Student: The target is an archaeal antirepressor protein C-terminal domain-containing protein: MLYKLYDHGPLSHRALTDCVYADDFDHKKPEWLINGTYFPFGKFFNLIKKDNQKRIHLTKLGKIYVESDKSRPKDISELQARIIRDWIISNPFKSKVVNGIYNVVESTLELMKNNEIVSDLDYANYFALKSGKFYEWKDGGTKKTQFSNYRNLSKELGLIETYDNRIYITPLGYKFIIQLQINRVREMVTSL

The starting antibody Fv, with heavy (HC) and light (LC) chains each numbered sequentially, is: VH: EVQLQESGPSLVKPSQTLSLTCSVTGDSVTSGIWNWIRKFPGNKLEYMGYIDGSGSTYYNPSLKSRISITRDTSKNQYYLQLNSVTTEDTATYYCARTNYRGKMDYWGQGTTLTVSS VL: DVLMTQTPLSLPVSLGDQASISCRSSQSLLDSDGNNYLEWYLQKPGQSPKLLIYKASNRFSGVPDRFSGSGSGTDFTLKISRVEAEDLGVYYCFQNFELPLTFGAGTKLELK

Modelled complex:
Amino acid sequence: MLYKLYDHGPLSHRALTDCVYADDFDHKKPEWLINGTYFPFGKFFNLIKKDNQKRIHLTKLGKIYVESDKSRPKDISELQARIIRDWIISNPFKSKVVNGIYNVVESTLELMKNNEIVSDLDYANYFALKSGKFYEWKDGGTKKTQFSNYRNLSKELGLIETYDNRIYITPLGYKFIIQLQINRVREMVTSL
Amino acid sequence: EVQLQESGPSLVKPSQTLSLTCSVTGDSVTSGIWNWIRKFPGNKLEYMGYIDGSGSTYYNPSLKSRISITRDTSKNQYYLQLNSVTTEDTATYYCARTNYRGKMDYWGQGTTLTVSS
Amino acid sequence: DVLMTQTPLSLPVSLGDQASISCRSSQSLLDSDGNNYLEWYLQKPGQSPKLLIYKASNRFSGVPDRFSGSGSGTDFTLKISRVEAEDLGVYYCFQNFELPLTFGAGTKLELK
Repeated sequence: MLYKLYDHGPLSHRALTDCVYADDFDHKKPEWLINGTYFPFGKFFNLIKKDNQKRIHLTKLGKIYVESDKSRPKDISELQARIIRDWIISNPFKSKVVNGIYNVVESTLELMKNNEIVSDLDYANYFALKSGKFYEWKDGGTKKTQFSNYRNLSKELGLIETYDNRIYITPLGYKFIIQLQINRVREMVTSL
Repeated sequence: EVQLQESGPSLVKPSQTLSLTCSVTGDSVTSGIWNWIRKFPGNKLEYMGYIDGSGSTYYNPSLKSRISITRDTSKNQYYLQLNSVTTEDTATYYCARTNYRGKMDYWGQGTTLTVSS
Repeated sequence: DVLMTQTPLSLPVSLGDQASISCRSSQSLLDSDGNNYLEWYLQKPGQSPKLLIYKASNRFSGVPDRFSGSGSGTDFTLKISRVEAEDLGVYYCFQNFELPLTFGAGTKLELK
């Protein structure tokens, strides 16, 4: 998606969709993948924006993201993941997605302290509790879905790994959470 | 072992503010849902509200804007404030933890508060 | 608010009797996960409430097997197969499904 905006400039939602499908000829991807995955990713990390005519543009950060790896990898590269991690650290209160990633990493850290076997529902419950959503997300299925979305994103950013049905924080994940907390405190102090 | 203990005054005058403290040992107030419940004369229980690990609060609508629940993570305590009390607020007040599996597994012993002139 | 109705409000028994307490909710407590978010608590004189049963039928840790919970949807029952002196006190049903969380009025289990 982002490479099409880089190459062709601003596009309508429909034109961008058509460009993406044209490159992925052997995949008959439904439009829900573009609306449910590609647009939220670009929007949540400030990589895309819409103008007054509903055309989708790369932001300055979006251009940097695309240019950071000239091989144009299909998955998030390490250079691209670093750009997103650094943006999150610099914008610790900017979006609910930042809080979701933070809460996945923090929930993992807290449950790693326990010697007990921790189930998928236990992670989801703790995540819901840290997110302030324990009763708002009424059932275990909703909690699991919300947790899974942010867990998968946190894994793609290199912050966590899974092994033997357990979730572990990577060295980058530890550095990330410390730096994010420092910047949250700094923003609270400067806003006084 | 997790322990909760309520503390505060036993007598408050009408129109004043009730303030209670729950002291927690064996767990962090950042790791759970921390509730206030009260029992009226006649054994009726009322769920009052909570503060959770994120610092988010919930207040029973029956208490509207009179209730406030706060915490101090450095002291490992959470607090109940109930404004503009009347004799109908005379009750035994309990603090209780809901664990991440959804059970209210630990309760304080309760503190009885009387609202009287 | 979910209204919780307990019957009876007072239950006189002799030691060794079977006891049965009913709880009815004004709406279903059955979730899409297949669980009923109904709990039973016992408050003995001079003590705080203690959890007996969660998710309608599961005994909490340390609860004797003479306690059993049953029911689904809006109708729930707590049974004590043989009442002992330590079982006396006030029993509450509690819904853990929708805010505000609500208790039944209580059932006082007492000696005849």

Tutor: All structures and outcomes here are computed, not measured.

Student: What should HC glycine 53 to leucine, HC serine 56 to aspartate and LC leucine 99 to valine do to complex formation?

Tutor: It is predicted to be strongly disfavoured, so the start remains the reference. The CDR-H2 residues originally graze target Leu129 and Gly132, while LC Leu99 rests against target Tyr135. The variant has no reliable placement, leaving the cause unclear.

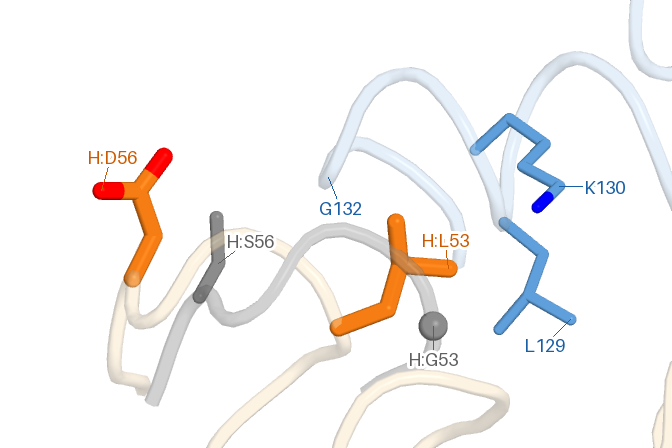
HC glycine 53 to leucine and serine 56 to aspartate near target Leu129 and Gly132, with old side chains gray, new ones orange and the target blue. Here and below, any dashes link polar atoms that lie close in one sampled model; the discussion ignores those that don't recur across predictions.

Student: Would HC tyrosine 100 to lysine with LC serine 32 to arginine strengthen the grip?

Tutor: No, the predicted grip is far weaker, with no dependable pose. HC Tyr100, in CDR-H3, lies against target Leu111, Asp122 and Tyr126, whereas LC Ser32 only skims target Asp139. Lysine may be a poor substitute for that broad ring.

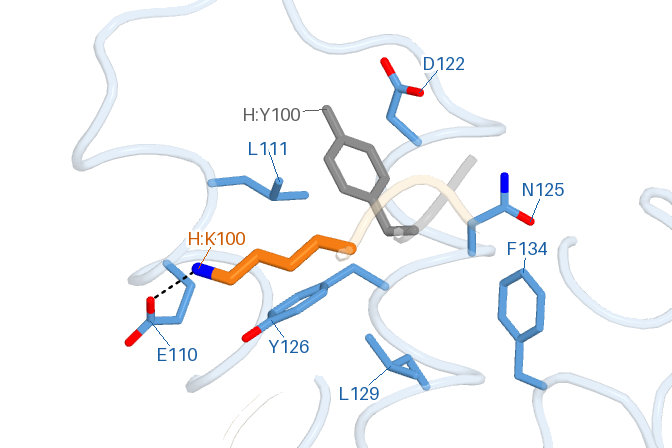
HC tyrosine 100 to lysine beside target Leu111, Asp122 and Tyr126.

Student: Is the variant with HC serine 31 to arginine, HC threonine 98 to isoleucine and LC phenylalanine 97 to tyrosine a stronger binder?

Tutor: Yes, it is predicted to be stronger and becomes the reference. In CDR-H1, arginine leans on target Tyr126, which serine hardly reached. The other two positions still make only faint contact. HC Tyr100 gains a hydrogen bond to target Glu116, and HC Arg101 one to the backbone of target Ile117. Arginine's reach may help, but the three changes share the credit.

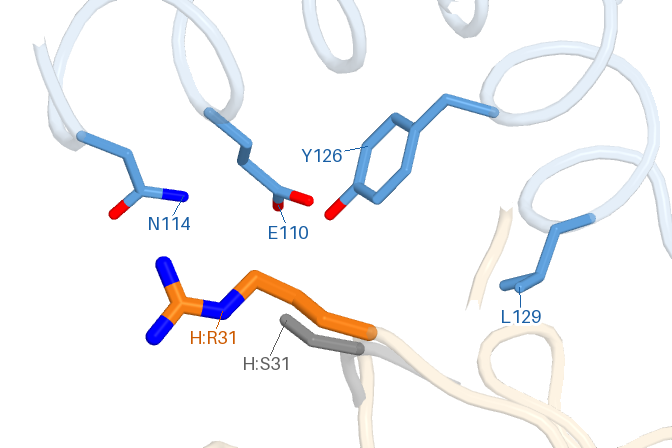
HC serine 31 to arginine near target Glu110 and Tyr126.

Student: With HC serine 56 to leucine, HC tyrosine 100 to proline and LC aspartate 31 to tyrosine, would binding suffer?

Tutor: Yes, predicted binding suffers badly, and no convincing pose emerges. HC Ser56 and LC Asp31 touch the target only lightly in the reference. Proline lacks HC Tyr100's aromatic ring and hydroxyl and constrains the backbone, which could disturb its hydrogen bond to target Asn125.

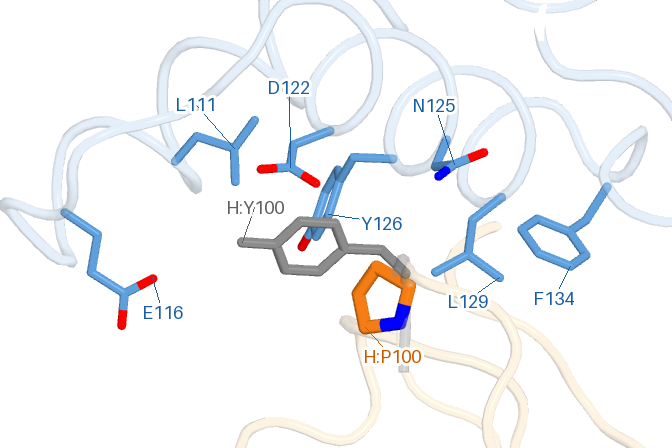
HC tyrosine 100 to proline near target Glu116, Asn125 and Tyr126.

Student: Do HC arginine 101 to isoleucine, LC aspartate 33 to serine and LC asparagine 96 to phenylalanine leave affinity intact?

Tutor: No, predicted affinity drops sharply, and the placement is uncertain. LC Asp33 contributes little contact, but HC Arg101 forms a salt bridge with target Asp122, and LC Asn96 hydrogen-bonds to target Tyr135. Their hydrophobic replacements can do neither, which may explain the loss.

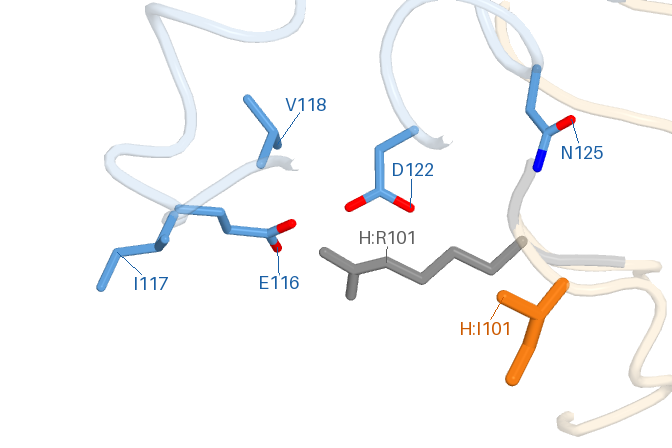
HC arginine 101 to isoleucine, laid onto the reference pose, near target Ile117 and Asp122.

Student: Could HC glycine 32 to serine with LC aspartate 33 to leucine weaken the interaction?

Tutor: Unlikely; it is predicted to strengthen it, and this becomes the reference. HC position 32 still just brushes target Leu129. In CDR-L1, where aspartate only grazed target Gly140, leucine settles against target Leu121, Gly140, Gly141 and Lys144. Glycines leave room for a close approach, so a nonpolar side chain plausibly suits this patch, though neither change is tested alone. HC Arg31 also gains a salt bridge to target Glu116, LC Ser32 a backbone hydrogen bond to target Asp139, and LC Tyr97 contact with target Lys138.

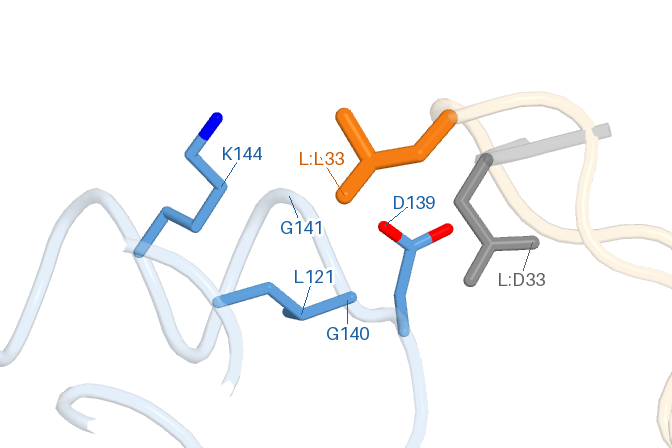
LC aspartate 33 to leucine beside target Leu121, Gly140, Gly141 and Lys144.

Student: How do HC isoleucine 33 to alanine, HC aspartate 52 to glutamate and HC tyrosine 100 to leucine affect complex formation?

Tutor: It is predicted to be heavily disfavoured, without a trustworthy pose. HC Asp52 is marginal, but HC Ile33 nestles against target Leu129, Phe134 and Tyr135. Alanine probably underfills that hydrophobic patch, while leucine cannot reproduce HC Tyr100's bond to target Glu116.

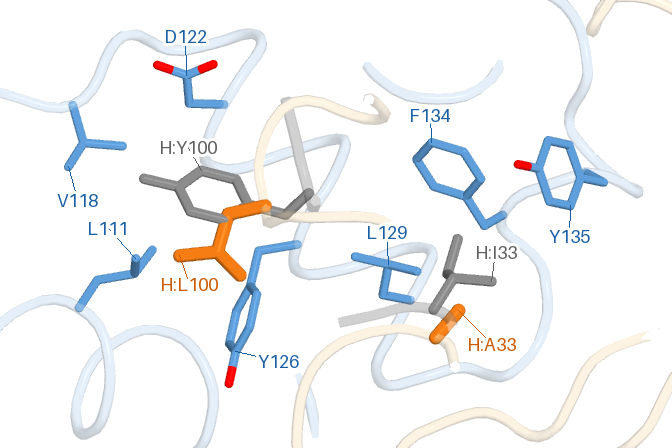
HC tyrosine 100 to leucine and isoleucine 33 to alanine near target Tyr126, Leu129, Phe134 and Tyr135.

Student: Would HC arginine 101 to phenylalanine with LC aspartate 31 to asparagine tighten the grip?

Tutor: No, the modelled grip is much weaker, and the pose unresolved. LC Asp31 sits near the like-charged target Asp139 while bonding to the backbone of target Gly140, so asparagine might ease repulsion. Any benefit may be outweighed by phenylalanine's inability to pair with target Asp122.

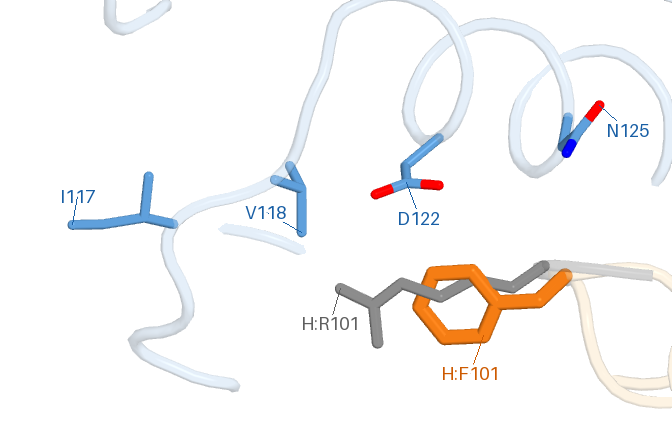
HC arginine 101 to phenylalanine near target Ile117 and Asp122.

Student: Do HC threonine 30 to serine, HC serine 32 to alanine and HC glycine 102 to asparagine make a stronger binder?

Tutor: No, it is predicted to be about equivalent, so the reference stays. HC position 30 keeps its backbone hydrogen bond to target Lys130, and HC position 32 its faint contact with target Leu129. Asparagine lies against target Phe134, which glycine scarcely met, and bonds to target Asn125. The contacts don't explain why this brings no clear gain.

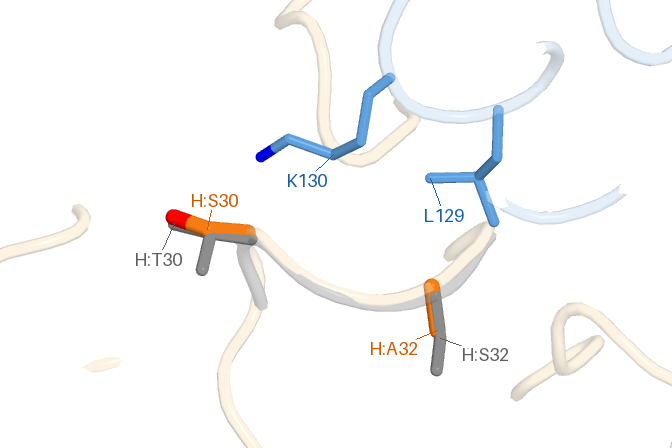
HC threonine 30 to serine and serine 32 to alanine near target Leu129 and Lys130.

Student: If LC leucine 33 to methionine and LC leucine 99 to isoleucine were made, would binding suffer?

Tutor: No, it is expected to hold steady, and the reference is unchanged. Methionine loses target Leu121 but keeps Gly140, Gly141 and Lys144, and isoleucine still meets target Tyr135. Both sites seem to tolerate similarly sized nonpolar residues.

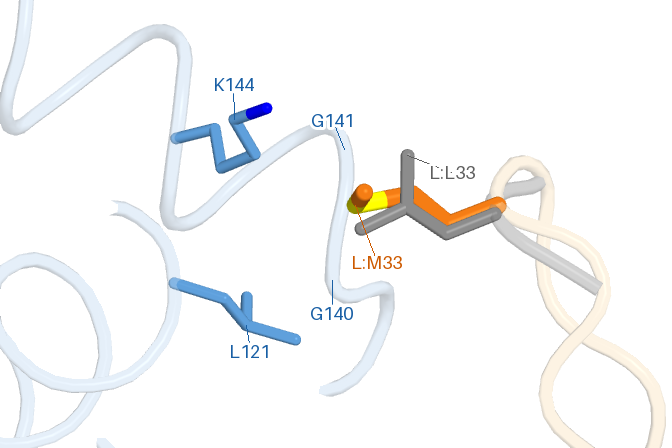
LC leucine 33 to methionine beside target Leu121, Gly140, Gly141 and Lys144.

Student: Does affinity survive HC arginine 101 to asparagine with LC leucine 33 to tyrosine?

Tutor: No, predicted affinity drops. Tyrosine gives up packing against target Gly141 but hydrogen-bonds to target Lys144. Short, neutral asparagine hardly reaches target Asp122 and Asn125, losing both the salt bridge and the bond to target Ile117. That seems the likelier cause.

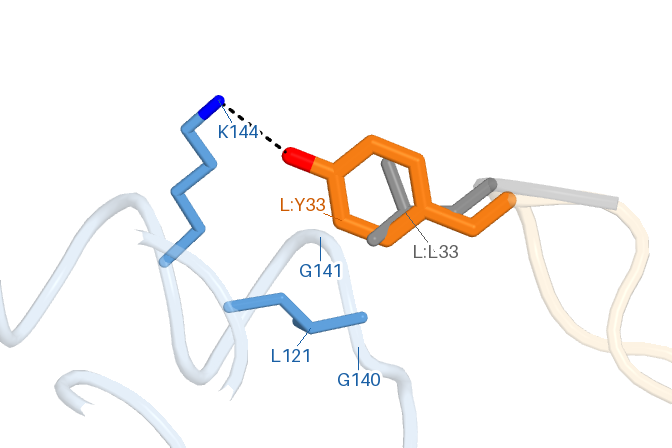
LC leucine 33 to tyrosine beside target Leu121, Gly140 and Lys144.

Student: Could HC tyrosine 50 to phenylalanine with HC tyrosine 100 to asparagine weaken the interaction?

Tutor: Yes, it is predicted to weaken greatly, leaving no credible pose. Phenylalanine retains the ring that HC Tyr50 sets against target Tyr135, so suspicion falls more on asparagine, which is probably too small to span target Leu111, Asp122 and Tyr126.

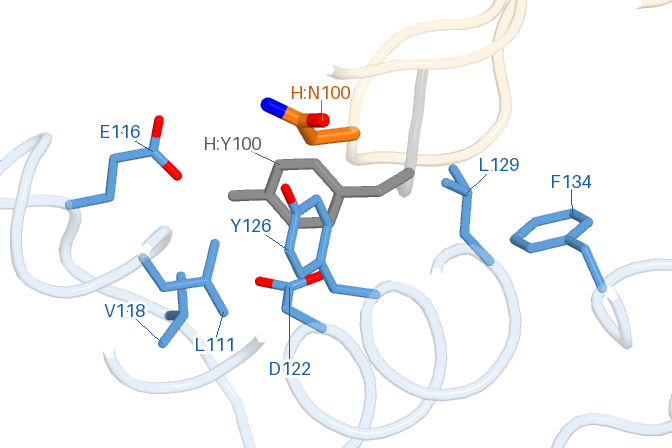
HC tyrosine 100 to asparagine, laid onto the reference pose, near target Leu111, Asp122 and Tyr126.

Student: What is the forecast for complex formation with LC tyrosine 37 to isoleucine and LC leucine 99 to tyrosine?

Tutor: It is predicted to be strongly disfavoured. LC position 37 loses its light contact with target Lys138 and Gly140, and LC position 99 no longer holds target Tyr135. Some polar contacts appear elsewhere, but HC Thr30 and HC Ser54 let go of target Lys130, and HC Arg31 loses its salt bridge. The bulkier ring at LC position 99 may shift the whole fit.

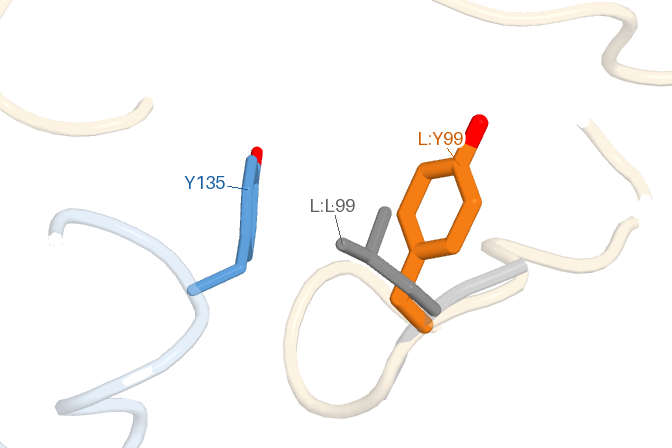
LC leucine 99 to tyrosine near target Tyr135.

Student: Would HC aspartate 52 to tryptophan, LC glutamate 98 to lysine and LC leucine 99 to tryptophan improve the grip?

Tutor: No, the predicted grip is far weaker, with no settled pose. Lysine puts a positive charge where LC Glu98 pairs with target Lys138. The tryptophans might also crowd target Leu129 and Gly132, which HC Asp52 skims, and target Tyr135.

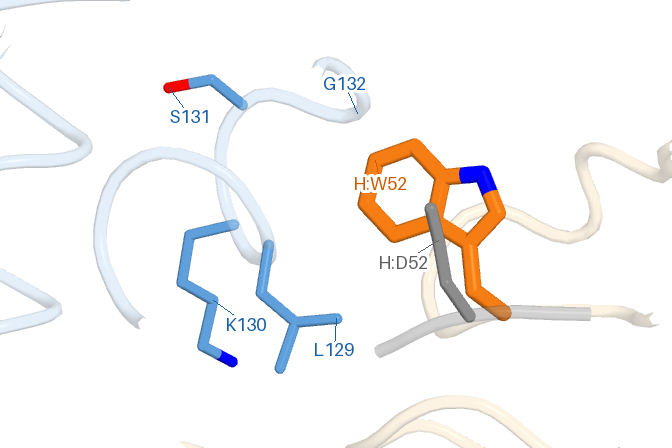
HC aspartate 52 to tryptophan near target Leu129 and Gly132.

Student: Is the variant with HC arginine 31 to leucine, HC tyrosine 100 to threonine and LC tyrosine 37 to glutamate stronger than the reference?

Tutor: No, it is predicted to be weaker. Leucine loses arginine's salt bridge to target Glu116 and its bond to the backbone of target Glu110. Threonine keeps only target Tyr126 among tyrosine's partners, and glutamate finds no lasting contact. HC Arg101 picks up target Glu116 but loses Ile117, which apparently does not compensate.

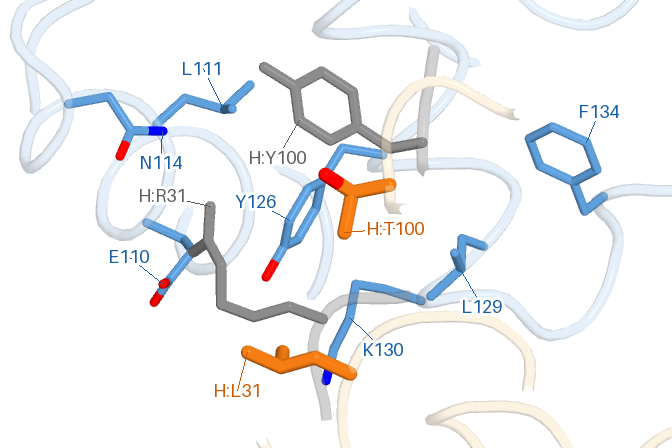
HC tyrosine 100 to threonine and arginine 31 to leucine near target Glu110, Leu111 and Tyr126.

Student: Which design comes out best?

Tutor: The reference from step six, carrying HC Arg31, Ser32 and Ile98 with LC Leu33 and Tyr97. It is predicted to bind far better than the start, with moderate confidence in its interface.

Its sequence is: VH: EVQLQESGPSLVKPSQTLSLTCSVTGDSVTRSIWNWIRKFPGNKLEYMGYIDGSGSTYYNPSLKSRISITRDTSKNQYYLQLNSVTTEDTATYYCARINYRGKMDYWGQGTTLTVSS VL: DVLMTQTPLSLPVSLGDQASISCRSSQSLLDSLGNNYLEWYLQKPGQSPKLLIYKASNRFSGVPDRFSGSGSGTDFTLKISRVEAEDLGVYYCFQNYELPLTFGAGTKLELK

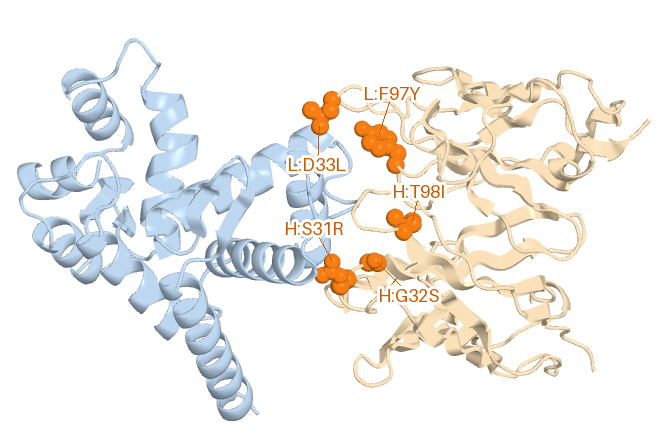
The final complex, with the target pale blue, the binder pale orange and side chains differing from the start as orange spheres.

Student: What does this target want from a binder?

Tutor: The predictions favour tyrosine at HC 100, spanning target Leu111, Asp122 and Tyr126, flanked by arginines at HC 31 and 101 for target Glu116 and Asp122. Around target Tyr135, they favour keeping HC Ile33, HC Tyr50, LC Asn96 and LC Leu101, with leucine or isoleucine at LC 99. LC Glu98 complements target Lys138, and leucine or methionine at LC 33 suits the patch at target Gly140 and Gly141.

They argue against replacing HC Tyr100, removing those salt bridges or putting large rings at LC 99. Since every step combines changes, these single-position lessons remain inferences.